Designing a minibinder against Enterocin A Immunity

The target was the Enterocin A Immunity protein of Leuconostoc fallax.

Target sequence: MNKKDTALFSAIDIAYNDPDVKDNADLARILLNSAKALENGVNRQTIKTKLNNAIVGYSLTHNMKLPAAIVKLHQIISPSAEFSRGIPAIGQWLSR

Starting binder: SSEIVTEEDIENAKFHLDVARDNLEEFKSGEIEADLESIEKHIKIASLILRGLKKYLKDGIVSERNRERLEEYYRELEEIKEEFIELKREVEG

The two are predicted to dock like this:
Amino acid sequence: MNKKDTALFSAIDIAYNDPDVKDNADLARILLNSAKALENGVNRQTIKTKLNNAIVGYSLTHNMKLPAAIVKLHQIISPSAEFSRGIPAIGQWLSR
Amino acid sequence: SSEIVTEEDIENAKFHLDVARDNLEEFKSGEIEADLESIEKHIKIASLILRGLKKYLKDGIVSERNRERLEEYYRELEEIKEEFIELKREVEG
């Protein structure tokens, strides 16, 4: 596995071992399936998309509640989590 | 009480908004995994969540900081919707 694949695997592993995730059979299975897919050579971006879809599905059936460890995993893997950049574009327009 | 918009509510809303944006950007960049159906699904989910939280903006039950975050997220959602409509026209038209 390359550096980016190893980083994704490590992020999944950290979330998988969190007590709030480990004791949740649905979330544990979602993360395990993603880790197995990564080990089997599935493309990293495909895994991220499928993982996010599965977490969304979990959220919808659990009163829109996500354990903090899952939010942290999202923050590691999502480009948009760091860049809610709509504000800079609006701010530049308004400041002119 | 459980009736107040919490940090968890805000973070969950942000998660779903981010997923919608990420899928849209992935499709625009030519990534194979994202498709129009997935983008639309995530936009609908984010819309449902934000609409549910928006009712608390009128009643003043939300802190000023969280009001600003929700208003920001709602504007971002509208941008995603507009970009998605345009993308659909280009692909399907």

The 93-residue binder lay against the target mainly through its first helix. Its F15 rested on target I55, V56, L66 and H74, with polar contacts on either side, while helix 2 reached target N53, V56, L60 and M64. All structures and binding outcomes here were computed, and none was measured.

Trial 1. E31Y replaced a loop glutamate that only grazed target Q45. The variant was predicted to boost binding and became the current lead. Tyrosine lay against target Q45 and hydrogen-bonded to N43 and the T46 backbone, so its ring and hydroxyl probably made better use of this polar edge.

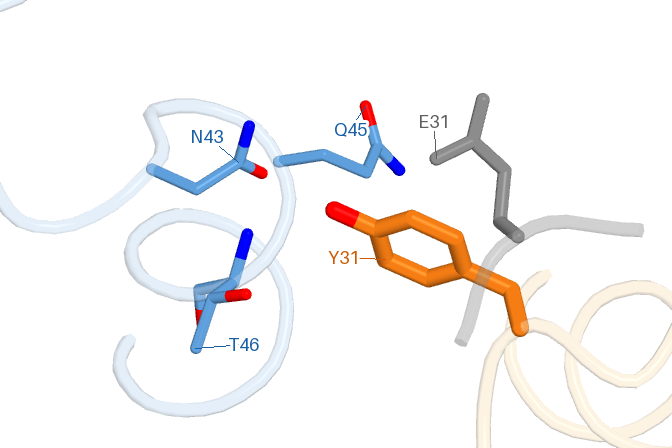
E31Y beside target N43, Q45 and T46, with the old side chain gray, the new one orange and target residues blue. Throughout, dashed lines are the polar contacts of just the one model drawn; the text follows the consensus of the predictions, so the two can differ.

Trial 2. E8L and D22E changed helix 1, where E8 had skimmed target L66, P67 and A68, and D22 had hydrogen-bonded to target S78 and S80. The pair scored above the current lead and was kept. L8 met the nonpolar target residues A68 and V71, while the longer E22 bridged N52 and S78. Either could have helped.

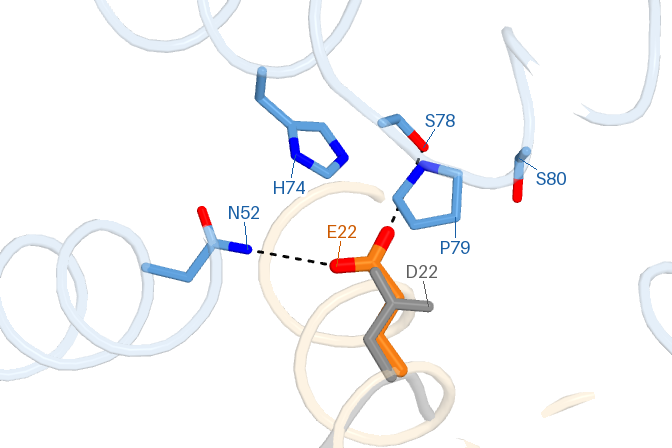
D22E with target N52, H74, S78, P79 and S80.

Trial 3. E26F removed hydrogen bonds to target Q45 and T49, I32P changed a loop residue near T49, and I45A shortened a helix 2 side chain resting on target L60 and M64. The combination outperformed the current lead in silico and replaced it. F26 leaned on target Q45, while P32 and A45 contributed little contact. The binder shifted and N12 gained a hydrogen bond to the target's L66 backbone, so better seating may explain the gain.

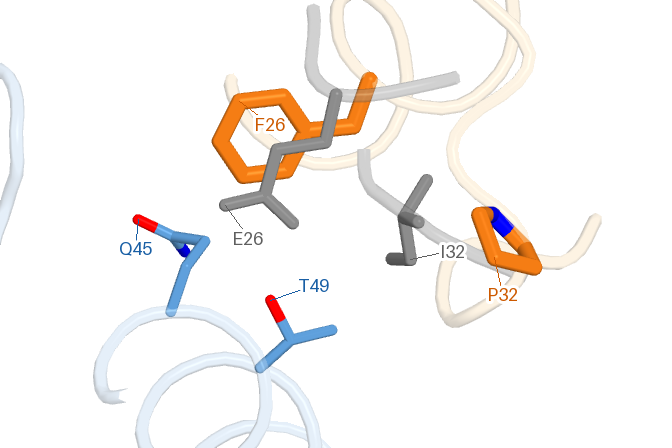
E26F and I32P with target Q45 and T49.

Trial 4. K28R exchanged positive side chains at a helix 1 position without lasting target contact. Predicted binding was essentially unchanged, and the current lead stayed. Arginine also remained clear of the target.

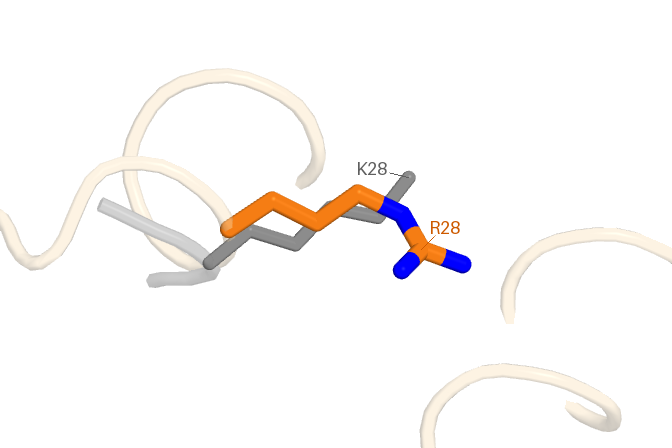
K28R, with no target residue near enough to draw.

Trial 5. N12F and H16T altered two polar helix 1 residues: N12 had hydrogen-bonded to the target backbone at M64 and L66, and H16 to target S59, while touching V56. Together they were predicted to weaken binding greatly. F12 contacted target S59, M64 and L66, and T16 retained V56, but those hydrogen bonds vanished, as did D9's salt bridge to target K65. Nonpolar contact apparently could not compensate.

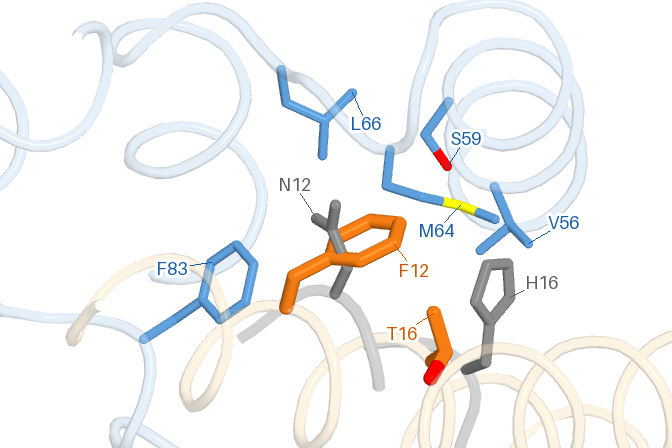
N12F and H16T with target V56, S59, M64 and L66, the old binder laid onto the new pose.

Trial 6. N12Y changed the same backbone-binding asparagine, V19A shortened a valine touching target N52, and S47D altered a noncontacting helix 2 residue. This variant scored far below the current lead. Y12 touched target M64 and L66 without hydrogen-bonding, and neither A19 nor D47 engaged the target. Losses at both 12 and 19 may have contributed.

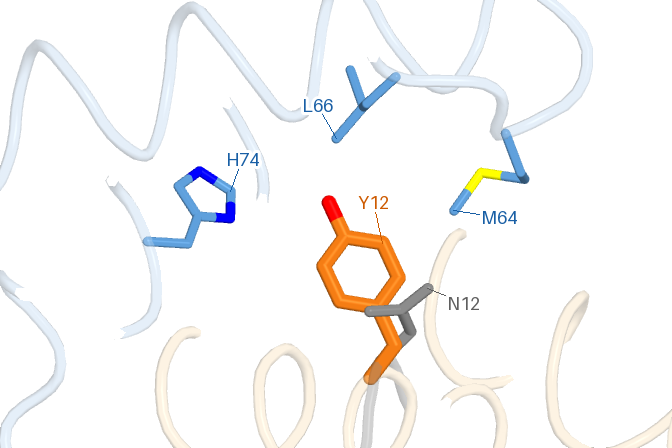
N12Y with target M64, L66 and H74, the old binder laid onto the new pose.

Trial 7. V19I added one carbon to the valine against target N52. It was predicted to diminish binding sharply. Isoleucine reached target N52, V56 and H74, but the binder's H16 lost V56 and its S38 lost a hydrogen bond to target N53. The extra bulk probably disturbed a close fit.

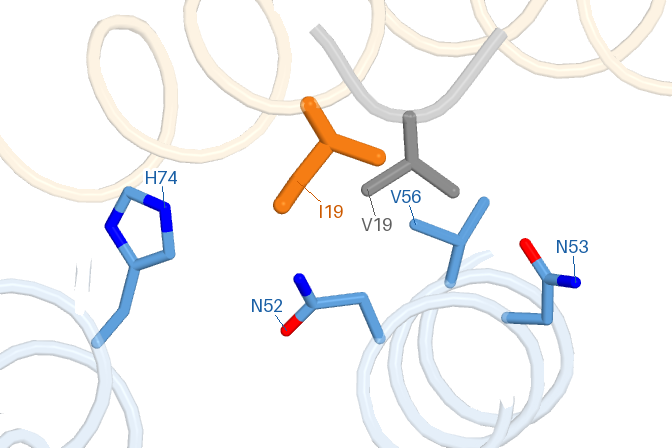
V19I among target N52, N53, V56 and H74.

Trial 8. N23H changed the hydrogen-bond partner of target N53, Y31N removed the ring against target Q45, T46 and T49, and D35Y enlarged a loop residue grazing N53. The trio underperformed badly in silico. No reliable binding arrangement emerged, so contacts could not identify the cause.

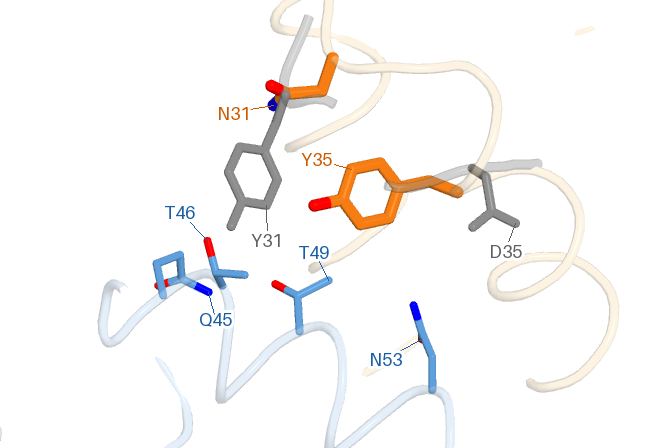
Y31N and D35Y with target Q45, T46, T49 and N53, the variant laid onto the earlier design's pose.

Trial 9. S29A, H42A and I49V each trimmed a side chain. S29 had been clear of the target; in helix 2, H42 had hydrogen-bonded to target N52 and N53 and touched V56, and I49 had rested on target M64. The set was predicted to strengthen binding and became the current lead. The new residues made little or no contact, but the binder moved, bringing F15 and V19 onto target V56 and H16 onto L60. A less bulky helix 2 may have let helix 1 settle.

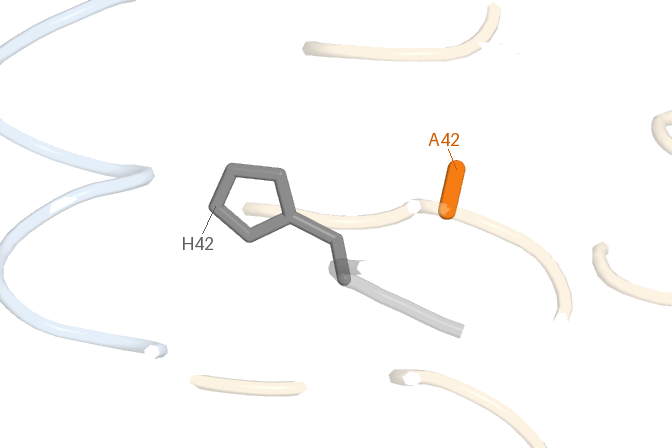
H42A, with the old binder laid onto the new pose and no target residue near enough to draw.

Trial 10. L8Y, N12L and D18E changed helix 1 residues contacting, respectively, target A68, the M64 and L66 backbone, and H74. Predicted binding diminished steeply. E18 hydrogen-bonded to target H74, but Y8 lost contact and L12 offered only nonpolar packing. As with the other N12 replacements, D9's salt bridge disappeared. This pattern implicated N12, although it was never mutated alone.

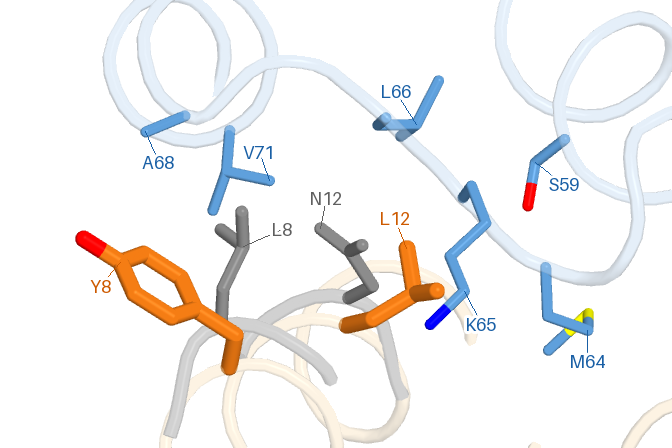
N12L and L8Y with target M64, K65, L66, A68 and V71.

Trial 11. E22N shortened and neutralized the glutamate that hydrogen-bonded to target N52 and H74 and touched P79. It scored below the current lead. Asparagine held no lasting contact, suggesting that the site needed glutamate's reach, its charge or both.

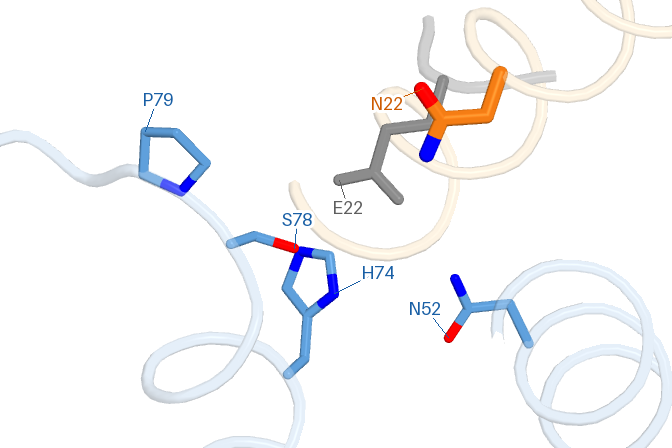
E22N with target N52, H74, S78 and P79.

Trial 12. F15I removed the ring against target I55, V56, L66 and H74, V19I enlarged the valine on target N52 and V56, and A45V enlarged an alanine near target L60. The variant underperformed the current lead in silico. I15 touched only target V71 and H74, I19 kept its partners, and V45 met L60. Losing the ring plausibly hurt, but V19I had already scored poorly alone.

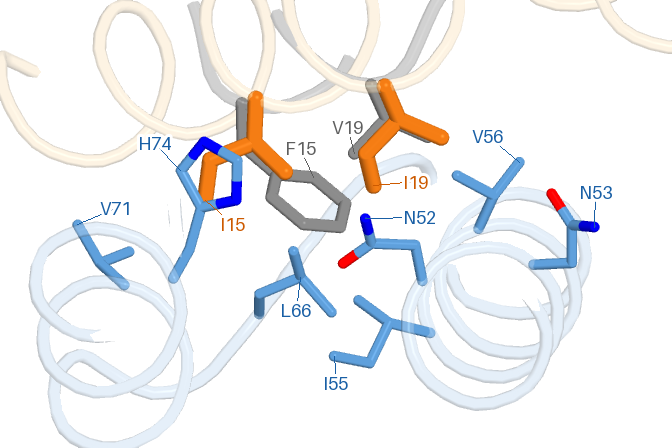
F15I and V19I with target N52, I55, V56, L66, V71 and H74.

Trial 13. D9L removed the charge paired with target K65, while E11Y and F26Y changed helix 1 residues grazing target V71 and resting on T49, respectively. Binding was predicted to weaken severely. The binder adopted a different position, with L9 on target V56, S59, L60 and M64 and both tyrosines making only marginal contact. The new leucine may have favored a competing arrangement.

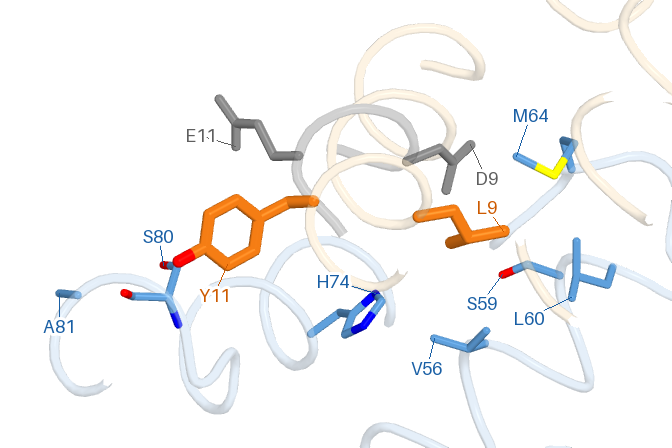
D9L and E11Y with target V56, L60, M64 and S80, the old binder laid onto the new pose.

Trial 14. L8M and F26L changed the residues on target A68 and T49, and L53E altered a helix 2 leucine skimming target M64. The variant scored about level with the current lead, which was retained. M8 added target V71, L26 added Q45, and E53 stayed clear. D9's salt bridge was lost, so that contact appeared dispensable here, perhaps offset by new packing.

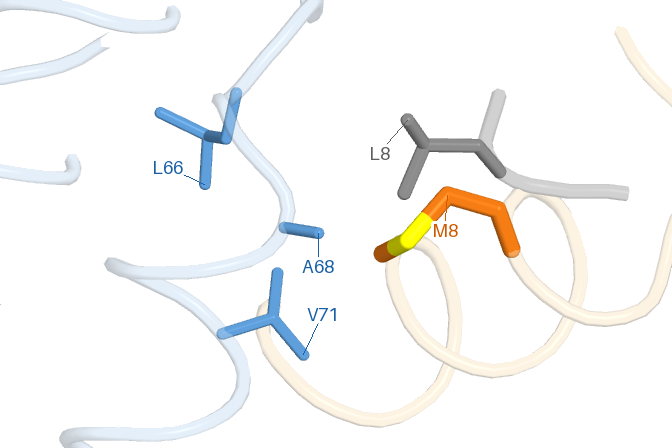
L8M with target L66, A68 and V71.

Trial 15. E11H changed the glutamate near target V71, and E22K reversed the charge facing target N52 and H74. The pair scored well below the current lead. H11 packed against target V71, but K22 moved to F83 and N23 lost its hydrogen bond to target N53. Disruption of this polar cluster was the likelier cause.

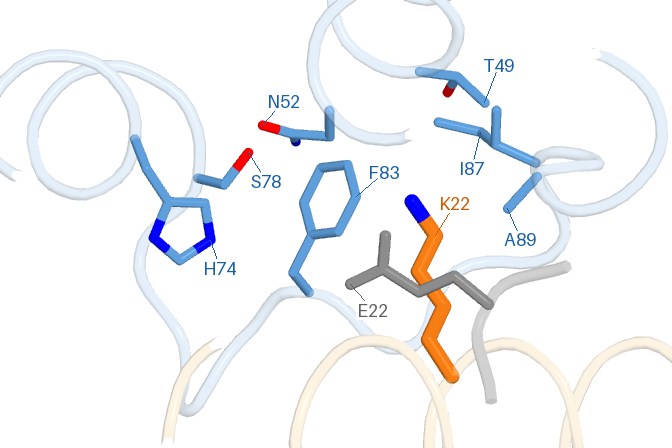
E22K with target N52, H74, S78 and F83.

Trial 16. E22F put an aromatic ring in place of the glutamate bonded to target N52 and H74. A large drop in binding was predicted. Phenylalanine lay against target T49 and F83 instead, and presumably could not make up for the missing hydrogen bonds.

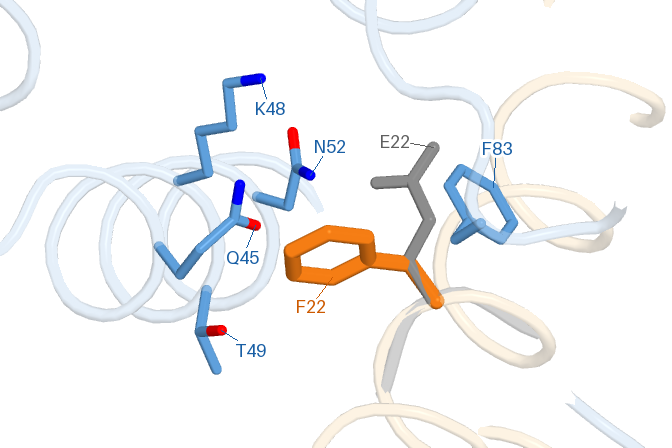
E22F with target T49, N52 and F83, the old binder laid onto the new pose.

Trial 17. N23Y enlarged the helix 1 asparagine hydrogen-bonded to target N53. It underperformed by a wide margin in silico. Tyrosine kept that bond and reached target I90 and L94, but the binder shifted, and D18 and E22 both lost their contacts with target H74. The ring probably displaced its neighbors.

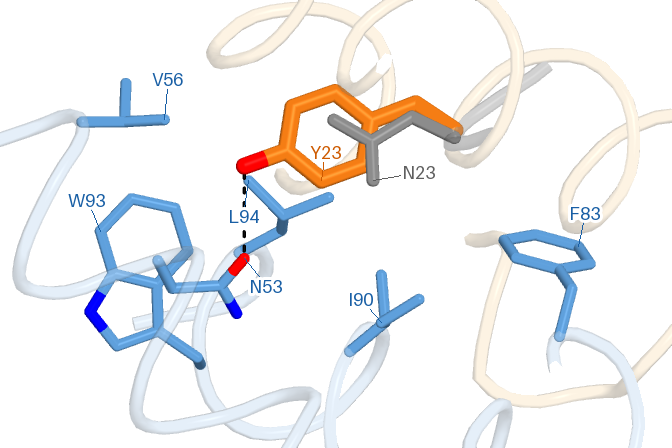
N23Y with target N53, I90 and L94, the old binder laid onto the new pose.

Trial 18. L48Q made a helix 2 residue on target L60 polar. Predicted binding held about steady, and the mutation was not kept. Glutamine still lay against L60, suggesting that this contact did not require leucine.

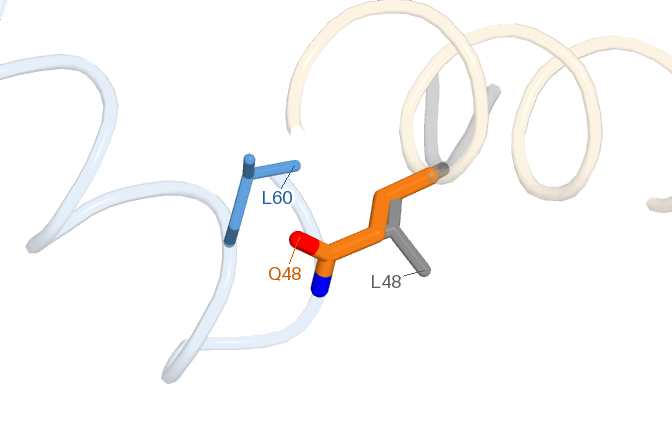
L48Q beside target L60.

The best design came from trial 9 and scored far above the start, with a confidently predicted interface. It carried E8L, D22E, E26F, S29A, E31Y, I32P, H42A, I45A and I49V, although Y31 was no longer among its main contacts.

Final binder: SSEIVTELDIENAKFHLDVARENLEFFKAGYPEADLESIEKAIKAASLVLRGLKKYLKDGIVSERNRERLEEYYRELEEIKEEFIELKREVEG

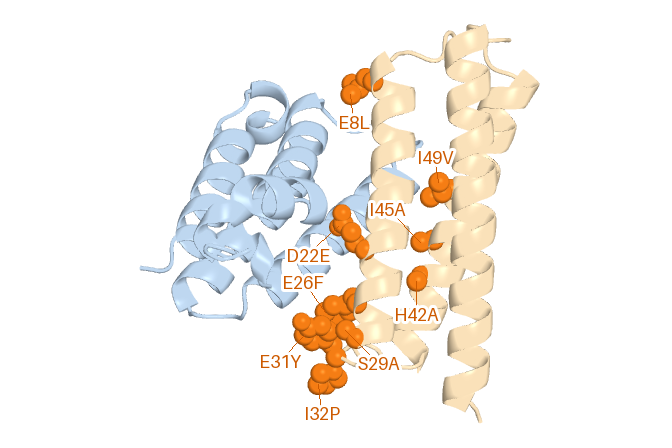
The final complex, with the target pale blue, the binder pale orange and the changed side chains as orange spheres.

The predictions favored a binder whose first helix carried the interface. At its center, aromatic F15 covered target I55, V56, L66 and H74, and compact V19 fitted against target N52 and V56. Polar side chains flanked these: N12 for the target's M64 and L66 backbone, H16 for S59, E22 for N52 and H74, and N23 for N53. D9 paired with target K65, though one variant lost that bridge without penalty. Positions 8 and 26 accepted more than one nonpolar residue, and small side chains at 42, 45 and 49 accompanied gains.

The clearest changes to avoid, each tested alone, were extra bulk at 19 or 23 and loss of glutamate at 22. Replacing N12 with larger hydrophobic residues also consistently accompanied much weaker predicted binding. Added contact tended not to help when it cost the hydrogen bonds positioning helix 1.